# Reading a nanobody interface on Protein ApaG

A phenylalanine on a strand of the target, Protein ApaG, marks the site studied here. Around it lie a proline, several small polar side chains, glutamines and arginines. The binder is a nanobody (VHH). Every structure and outcome below is a computed prediction, with no affinity measurement behind it.

Target sequence: MYRAVTRQIEVTVEPNFVPEQSSADRSRYFWSYTIVITNSGEETVQLKTRHWIITDATGRQQEVKGEGVVGEQPTLAPGERFEYTSGVPLSTASGFMTGRYQMVSESGERFEIDVPTFSLDSPDNKRVLN

Starting nanobody: EVQLVESGGGVVQPGRSLRLSCAASGFIPEDYFSSWVRQAPGKGLEWIGDINLLGITSYNPSLKSLVTISRDDSTNTLYLQMNSLRAEDTAIYYCAKVVFSGNKNKDLWGKGTLVTVSS

The predicted pose of the binder on its target:
Amino acid sequence: MYRAVTRQIEVTVEPNFVPEQSSADRSRYFWSYTIVITNSGEETVQLKTRHWIITDATGRQQEVKGEGVVGEQPTLAPGERFEYTSGVPLSTASGFMTGRYQMVSESGERFEIDVPTFSLDSPDNKRVLN
Amino acid sequence: EVQLVESGGGVVQPGRSLRLSCAASGFIPEDYFSSWVRQAPGKGLEWIGDINLLGITSYNPSLKSLVTISRDDSTNTLYLQMNSLRAEDTAIYYCAKVVFSGNKNKDLWGKGTLVTVSS
């Protein structure tokens, strides 16, 4: 499990390789990841946008920006948490993913929080490493 | 519940081009992979290619120069452009998507559209 804290907001990530949606013959590799966002601060905050940077084993990077997560822009009062599961594809058997969420406090201040960089690894990740 | 519907099939002359479409009957929040697969008469399923959530495509090497997969995010429509069609491209063409269903990811499949390449 990967973890980062920004302004008393904790983000944890647990990635899992999904073999049934992956195929080495098709250069198709898929992971699910479960994220938990916990507000341990003193202000209510709302998640507004996400920004992902996804790097495959060849070093190629792709960016994803969008509003919300899984169709929601959760509001977190002090002590509240939000959990969701989503997925990420790669054309290689391994890679990395990192990102940020843009948050808004109840005072209207916009700020970003870190998503921890997490590895995307598969059981079949033994290609050119030998 | 949610169904994928292919369209654009029919009879075309050799050497011509054809564009197939795939649309969903309901809401799909995120589709992680979209695929085109075909089945010629008396043959097994042949993978044509994928387009993933990031817009990255991967193609069957034997078809790579003849096909293009694209997606229109504003309409949630998947496309297959086929060029220089040959008699051997006669097949039922299916689209498939990997989506999240409250439990885990799962495959959705269309019912197929027939393409006949004939003089």

Residues are numbered sequentially along each chain, without an antibody numbering scheme, and belong to the nanobody unless marked as the target's. Each variant is compared with its parent, the best design up to that point.

## CDR1 and its CDR2 and CDR3 partners

How do Tyr32 to Asn and Ser58 to Gly together change affinity for the target?

Prediction: They probably lower it. In the parent, Tyr32 of CDR1 rests against target Phe30 and Gly87, and hydrogen-bonds to target Ser86 and the Gly87 backbone. Ser58 of CDR2 bonds to the backbone of target Arg26. The variant cannot be placed reliably, and neither substitution can be blamed alone.

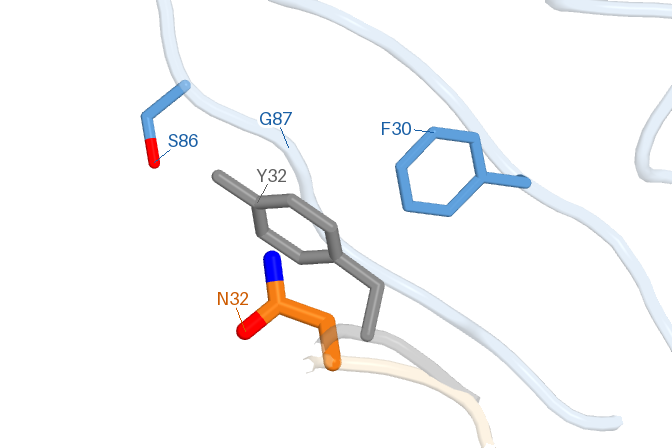
Tyr32 to Asn overlaid on the parent's pose, with the old side chain gray, the new one orange, and target Phe30, Ser86 and Gly87 blue. Only one of the repeated predictions is pictured each time, with dashes for its possible hydrogen bonds; the description keeps to bonds found in a majority of the models.

Is Ile56 to Thr with Val98 to Ile a neutral change for binding?

Prediction: No, it is detrimental. Ile56 of CDR2 only grazes target Arg60, Gln62 and Ser91, while Val98 of CDR3 leans on target Gln21. Both substitutions look modest, but the modelled complex is too uncertain to show what either does.

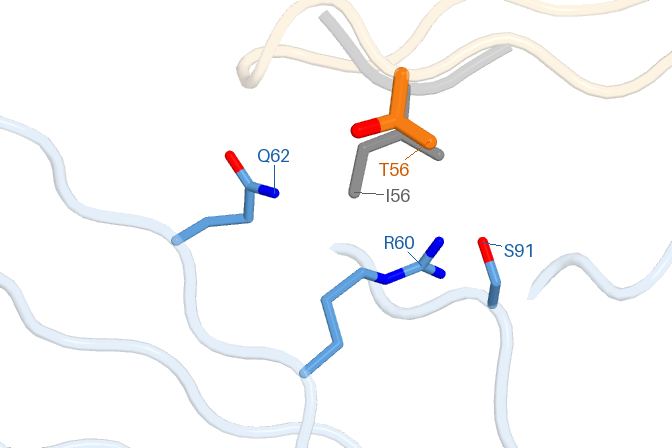
Ile56 to Thr overlaid on the parent's pose, beside target Arg60, Gln62 and Ser91.

Should I expect Ser58 to Asn to boost binding?

Prediction: No, expect a decline. Serine hydrogen-bonds to the backbone of Arg26 in a target loop. Asparagine is also polar, but its longer side chain may not fit the same geometry. No dependable binding arrangement emerges to confirm this.

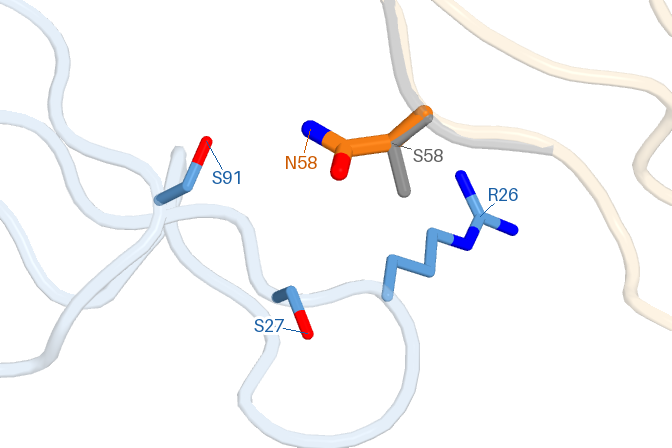
Ser58 to Asn overlaid on the parent's pose, near target Arg26, Ser27 and Ser91.

How does Tyr32 to Leu change affinity?

Prediction: It probably lowers it. Leucine is hydrophobic, but lacks the ring that meets target Phe30 and any hydroxyl to offer target Ser86. Either loss could explain why the nanobody's placement becomes uncertain.

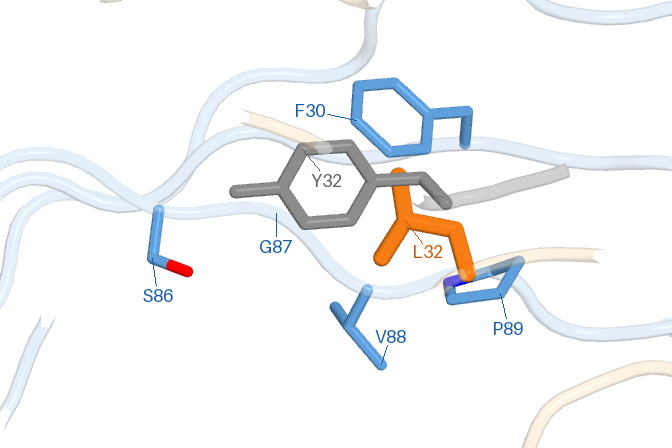
Tyr32 to Leu, with target Phe30, Ser86, Gly87 and Pro89.

Is Tyr32 to Thr with Val98 to Asp neutral as far as binding goes?

Prediction: No, it is harmful. Threonine has a hydroxyl but is probably too short to stand in for tyrosine, and aspartate brings charge to where valine meets target Gln21. The variant has no trustworthy pose, and the two effects cannot be separated.

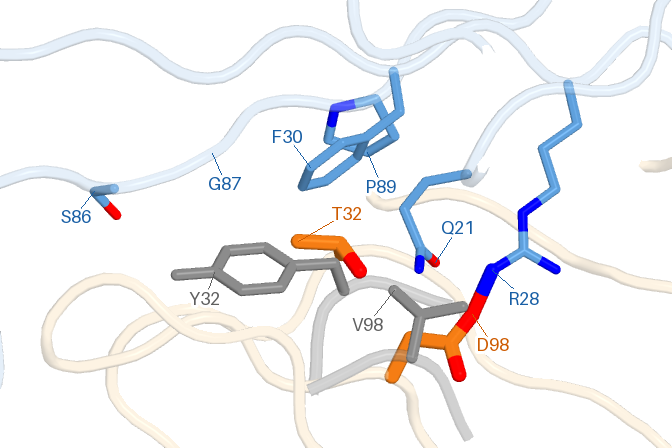
Tyr32 to Thr and Val98 to Asp, with target Gln21, Arg28, Phe30 and Ser86.

Should I expect a boost from Glu30 to Asn with Val98 to His?

Prediction: No, a decline is likely. Shortening Glu30 in CDR1 may break its hydrogen bond to target Ser86, and histidine may fit poorly beside target Gln21. The geometry is too doubtful to tell. The starting design remains the parent.

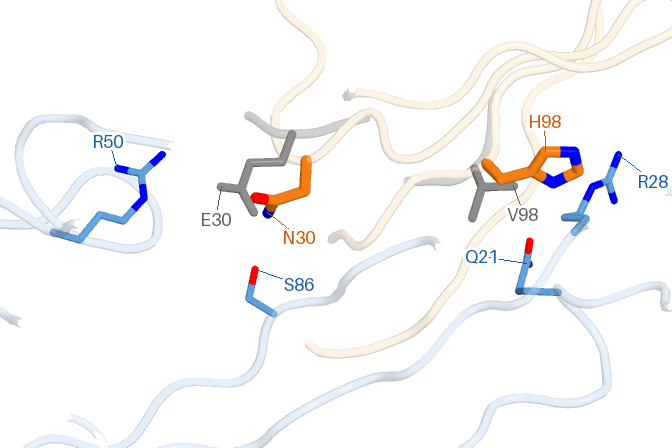
Val98 to His and Glu30 to Asn, with target Gln21, Arg28, Arg50 and Ser86.

## CDR3 and CDR2 beside the target's arginines

How does Val98 to Thr change affinity for the target?

Prediction: It probably raises it, and this variant becomes the parent. Threonine swaps one of valine's methyl groups for a hydroxyl and only brushes target Gln21 and Arg28. Meanwhile, Asn105 and Asp107 lose their hydrogen bonds to target Gln21. A hydroxyl may suit these polar neighbors, but the contacts do not explain the gain.

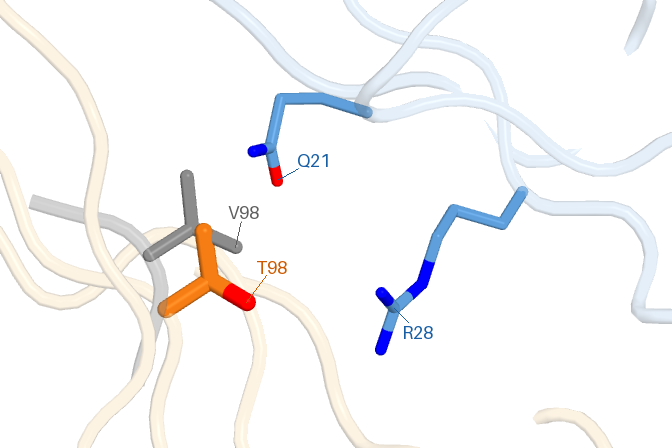
Val98 to Thr, with target Gln21 and Arg28.

Is Ile56 to Asp with Ser101 to Ile a neutral change?

Prediction: No, it is beneficial, and both are carried forward. Where isoleucine merely lies against target Arg60, aspartate forms a salt bridge with it and also touches target Ser91. The Leu54 backbone gains a hydrogen bond to target Gln62, while Asn105 loses contact with target Phe30. Position 101 in CDR3 has no lasting target contact before or after, so the charge pairing is the likelier cause, though it is not tested alone.

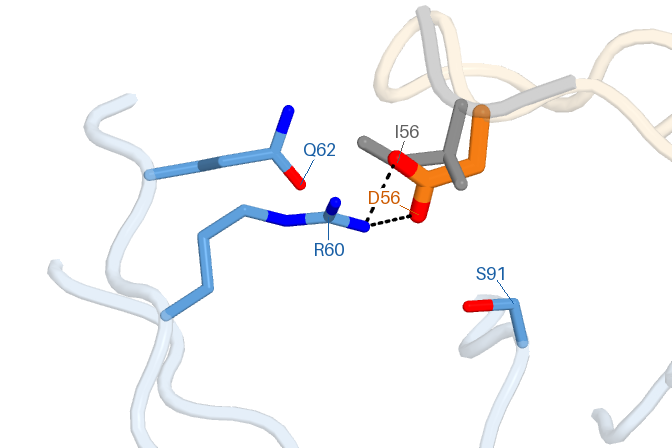
Ile56 to Asp, with target Arg60, Gln62 and Ser91.

Should I expect Leu54 to Tyr with Thr98 to Leu to boost binding?

Prediction: Yes, a boost is likely, and both enter the parent. In CDR2, Tyr54 keeps leucine's contacts with target Ile54 and Gln62 but loses the backbone hydrogen bond to the latter. It also reaches target Pro89 and bonds to its backbone. Thr98, which in the parent bonds to target Arg28, gives way to a leucine nestled against target Gln21 and Phe30.

Among other shifts, Asp107 regains its bond to target Gln21 and Asn52 leaves target Pro89. This comparison cannot assign credit to either substitution.

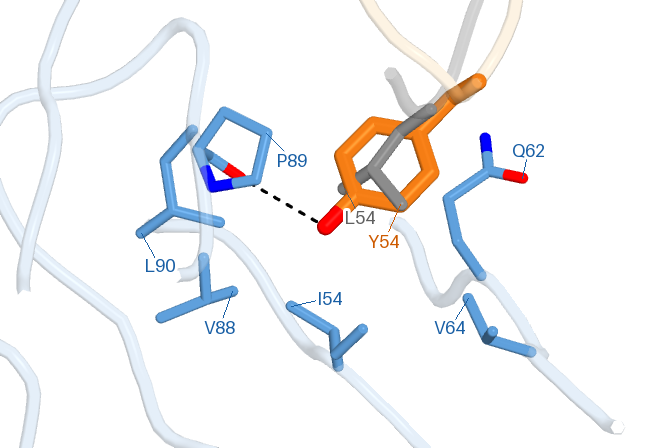
Leu54 to Tyr, with target Ile54, Gln62 and Pro89.

## CDR1 and the target's strands

How does Tyr32 to Arg change affinity?

Prediction: It probably lowers it sharply. A flexible, charged chain replaces the ring lying on target Phe30 and Gly87, and no reliable pose results. Arginine can donate hydrogen bonds, but presumably cannot reproduce tyrosine's fit.

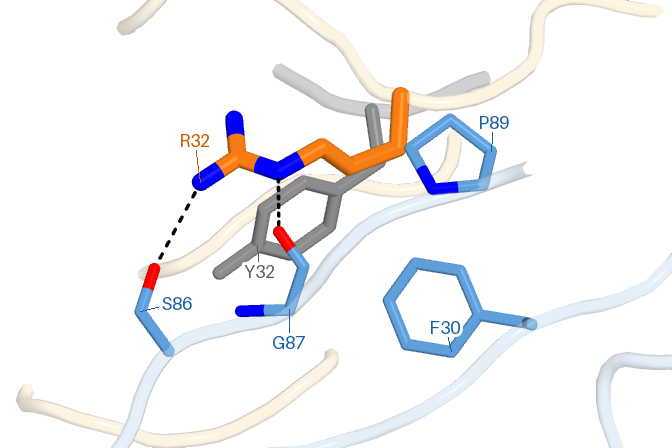
Tyr32 to Arg, with target Phe30, Ser86, Gly87 and Pro89.

Is Phe33 to Leu neutral for binding?

Prediction: No, it is highly detrimental. Phe33 sits against target Arg28, and aromatic rings make good partners for arginine's flat, charged end. The variant's placement is unresolved, but a smaller aliphatic group appears to be a poor substitute.

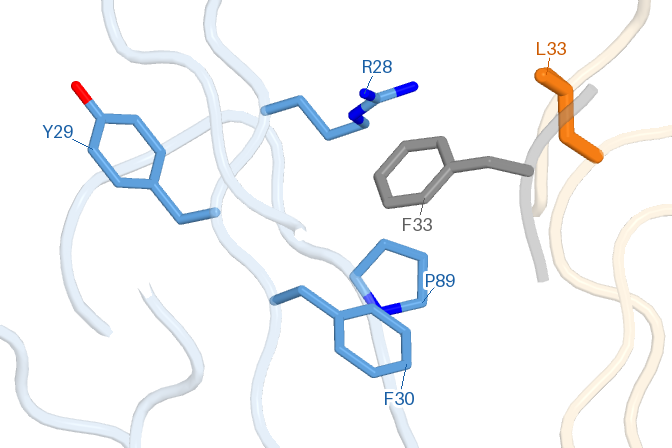
Phe33 to Leu, with target Arg28, Tyr29, Phe30 and Pro89.

Should I expect Ile28 to Thr to boost binding?

Prediction: Yes, a gain is likely, and Thr28 is kept. Neither side chain touches the target consistently. Nearby, Glu30 trades its hydrogen bond to target Ser86 for a salt bridge with target Arg50, and Tyr32 loses its bond to the backbone of target Gly87. Phe100 exchanges contact with target Val70 for target Phe30 and Thr85. The benefit may be indirect, perhaps through the shape of CDR1.

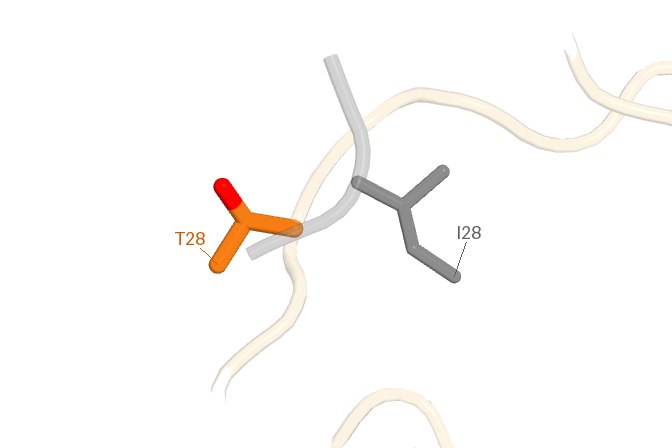
Ile28 to Thr, with no target residue close enough to be drawn.

How does Tyr32 to Ile change affinity for the target?

Prediction: It probably lowers it greatly. Isoleucine still meets target Phe30, Gly87 and Pro89, but the hydrogen bond to target Ser86 is gone. Bonds from Ser35 to target Arg28 and from Asn105 to target Gln21 also disappear, although Asn52 gains contact with target Pro89. Hydrophobic contact alone seems insufficient at position 32.

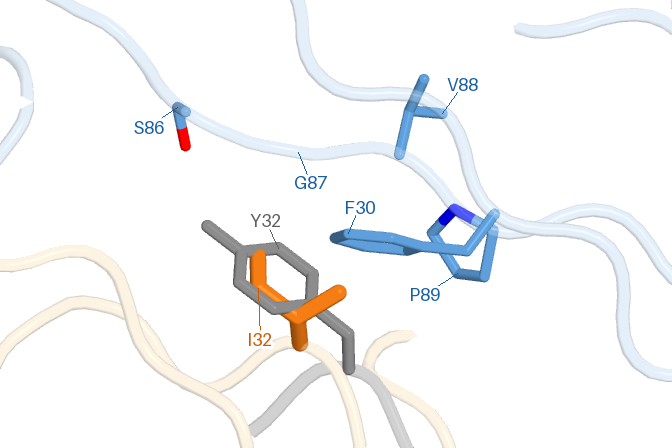
Tyr32 to Ile, with target Phe30, Ser86, Gly87 and Pro89.

## The target's glutamines

Is Asp107 to Leu a neutral change?

Prediction: No, it is strongly detrimental. Asp107 of CDR3 hydrogen-bonds to target Gln21, which leucine's side chain cannot do, and the variant finds no convincing position. An earlier variant improves despite losing this bond, so aspartate may also help shape CDR3.

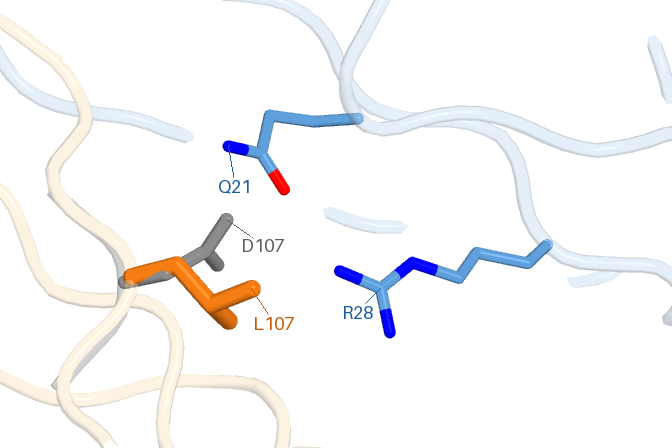
Asp107 to Leu overlaid on the parent's pose, with target Gln21 and Arg28.

Should I expect Tyr54 to Leu to boost binding?

Prediction: Yes, a boost is likely, and leucine is kept. It holds on to target Ile54 and Gln62 and restores the backbone hydrogen bond to the latter. Tyrosine's contacts with target Pro89 vanish, but Asn52 returns to that proline. A few other contacts are lost, including the bond from Ser35 to target Arg28. The result suggests that Leu98 drives the earlier paired gain, although the parent now also carries Thr28.

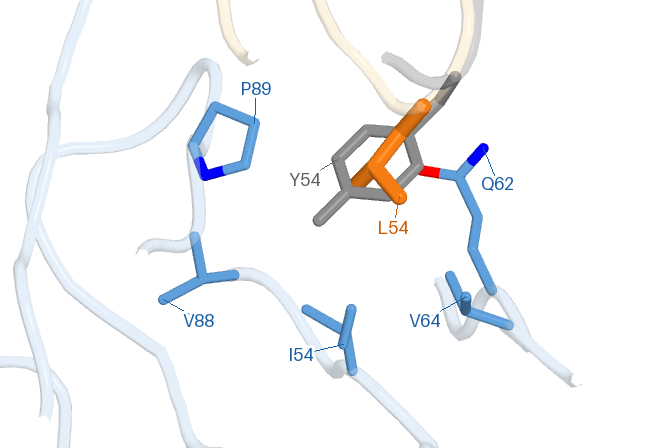
Tyr54 to Leu, with target Ile54, Gln62 and Pro89.

## The whole interface

This last variant is the best overall and is predicted to bind far better than the start. It carries Ile28 to Thr, Ile56 to Asp, Val98 to Leu and Ser101 to Ile.

Final nanobody: EVQLVESGGGVVQPGRSLRLSCAASGFTPEDYFSSWVRQAPGKGLEWIGDINLLGDTSYNPSLKSLVTISRDDSTNTLYLQMNSLRAEDTAIYYCAKLVFIGNKNKDLWGKGTLVTVSS

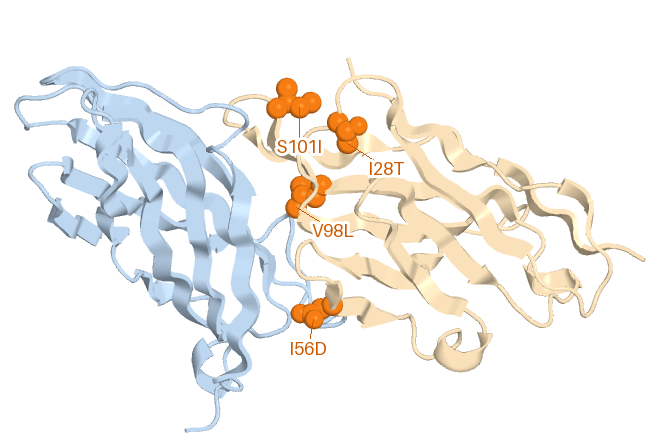
The final complex, with the target pale blue, the nanobody pale orange, and side chains that differ from the start as orange spheres.

The predictions favor an aromatic center: Tyr32 against target Phe30, with a hydrogen bond to target Ser86, and Phe33 against target Arg28. Around it they favor polar partners, namely Asp56 for target Arg60, Ser58 for the backbone of target Arg26, and Asp107 for target Gln21. Asp50 pairs with target Arg28 and Phe100 lies across the target's strands, though neither is varied.

Leucine is preferred to tyrosine at position 54. At position 98, threonine outranks valine, and leucine, which reaches target Gln21 and Phe30, appears better still. Away from the contacts, threonine is preferred to isoleucine at position 28.

The substitutions to avoid, on these predictions, are those that remove the ring at position 32 or 33, lengthen Ser58 to asparagine, or replace Asp107 with a nonpolar side chain such as leucine.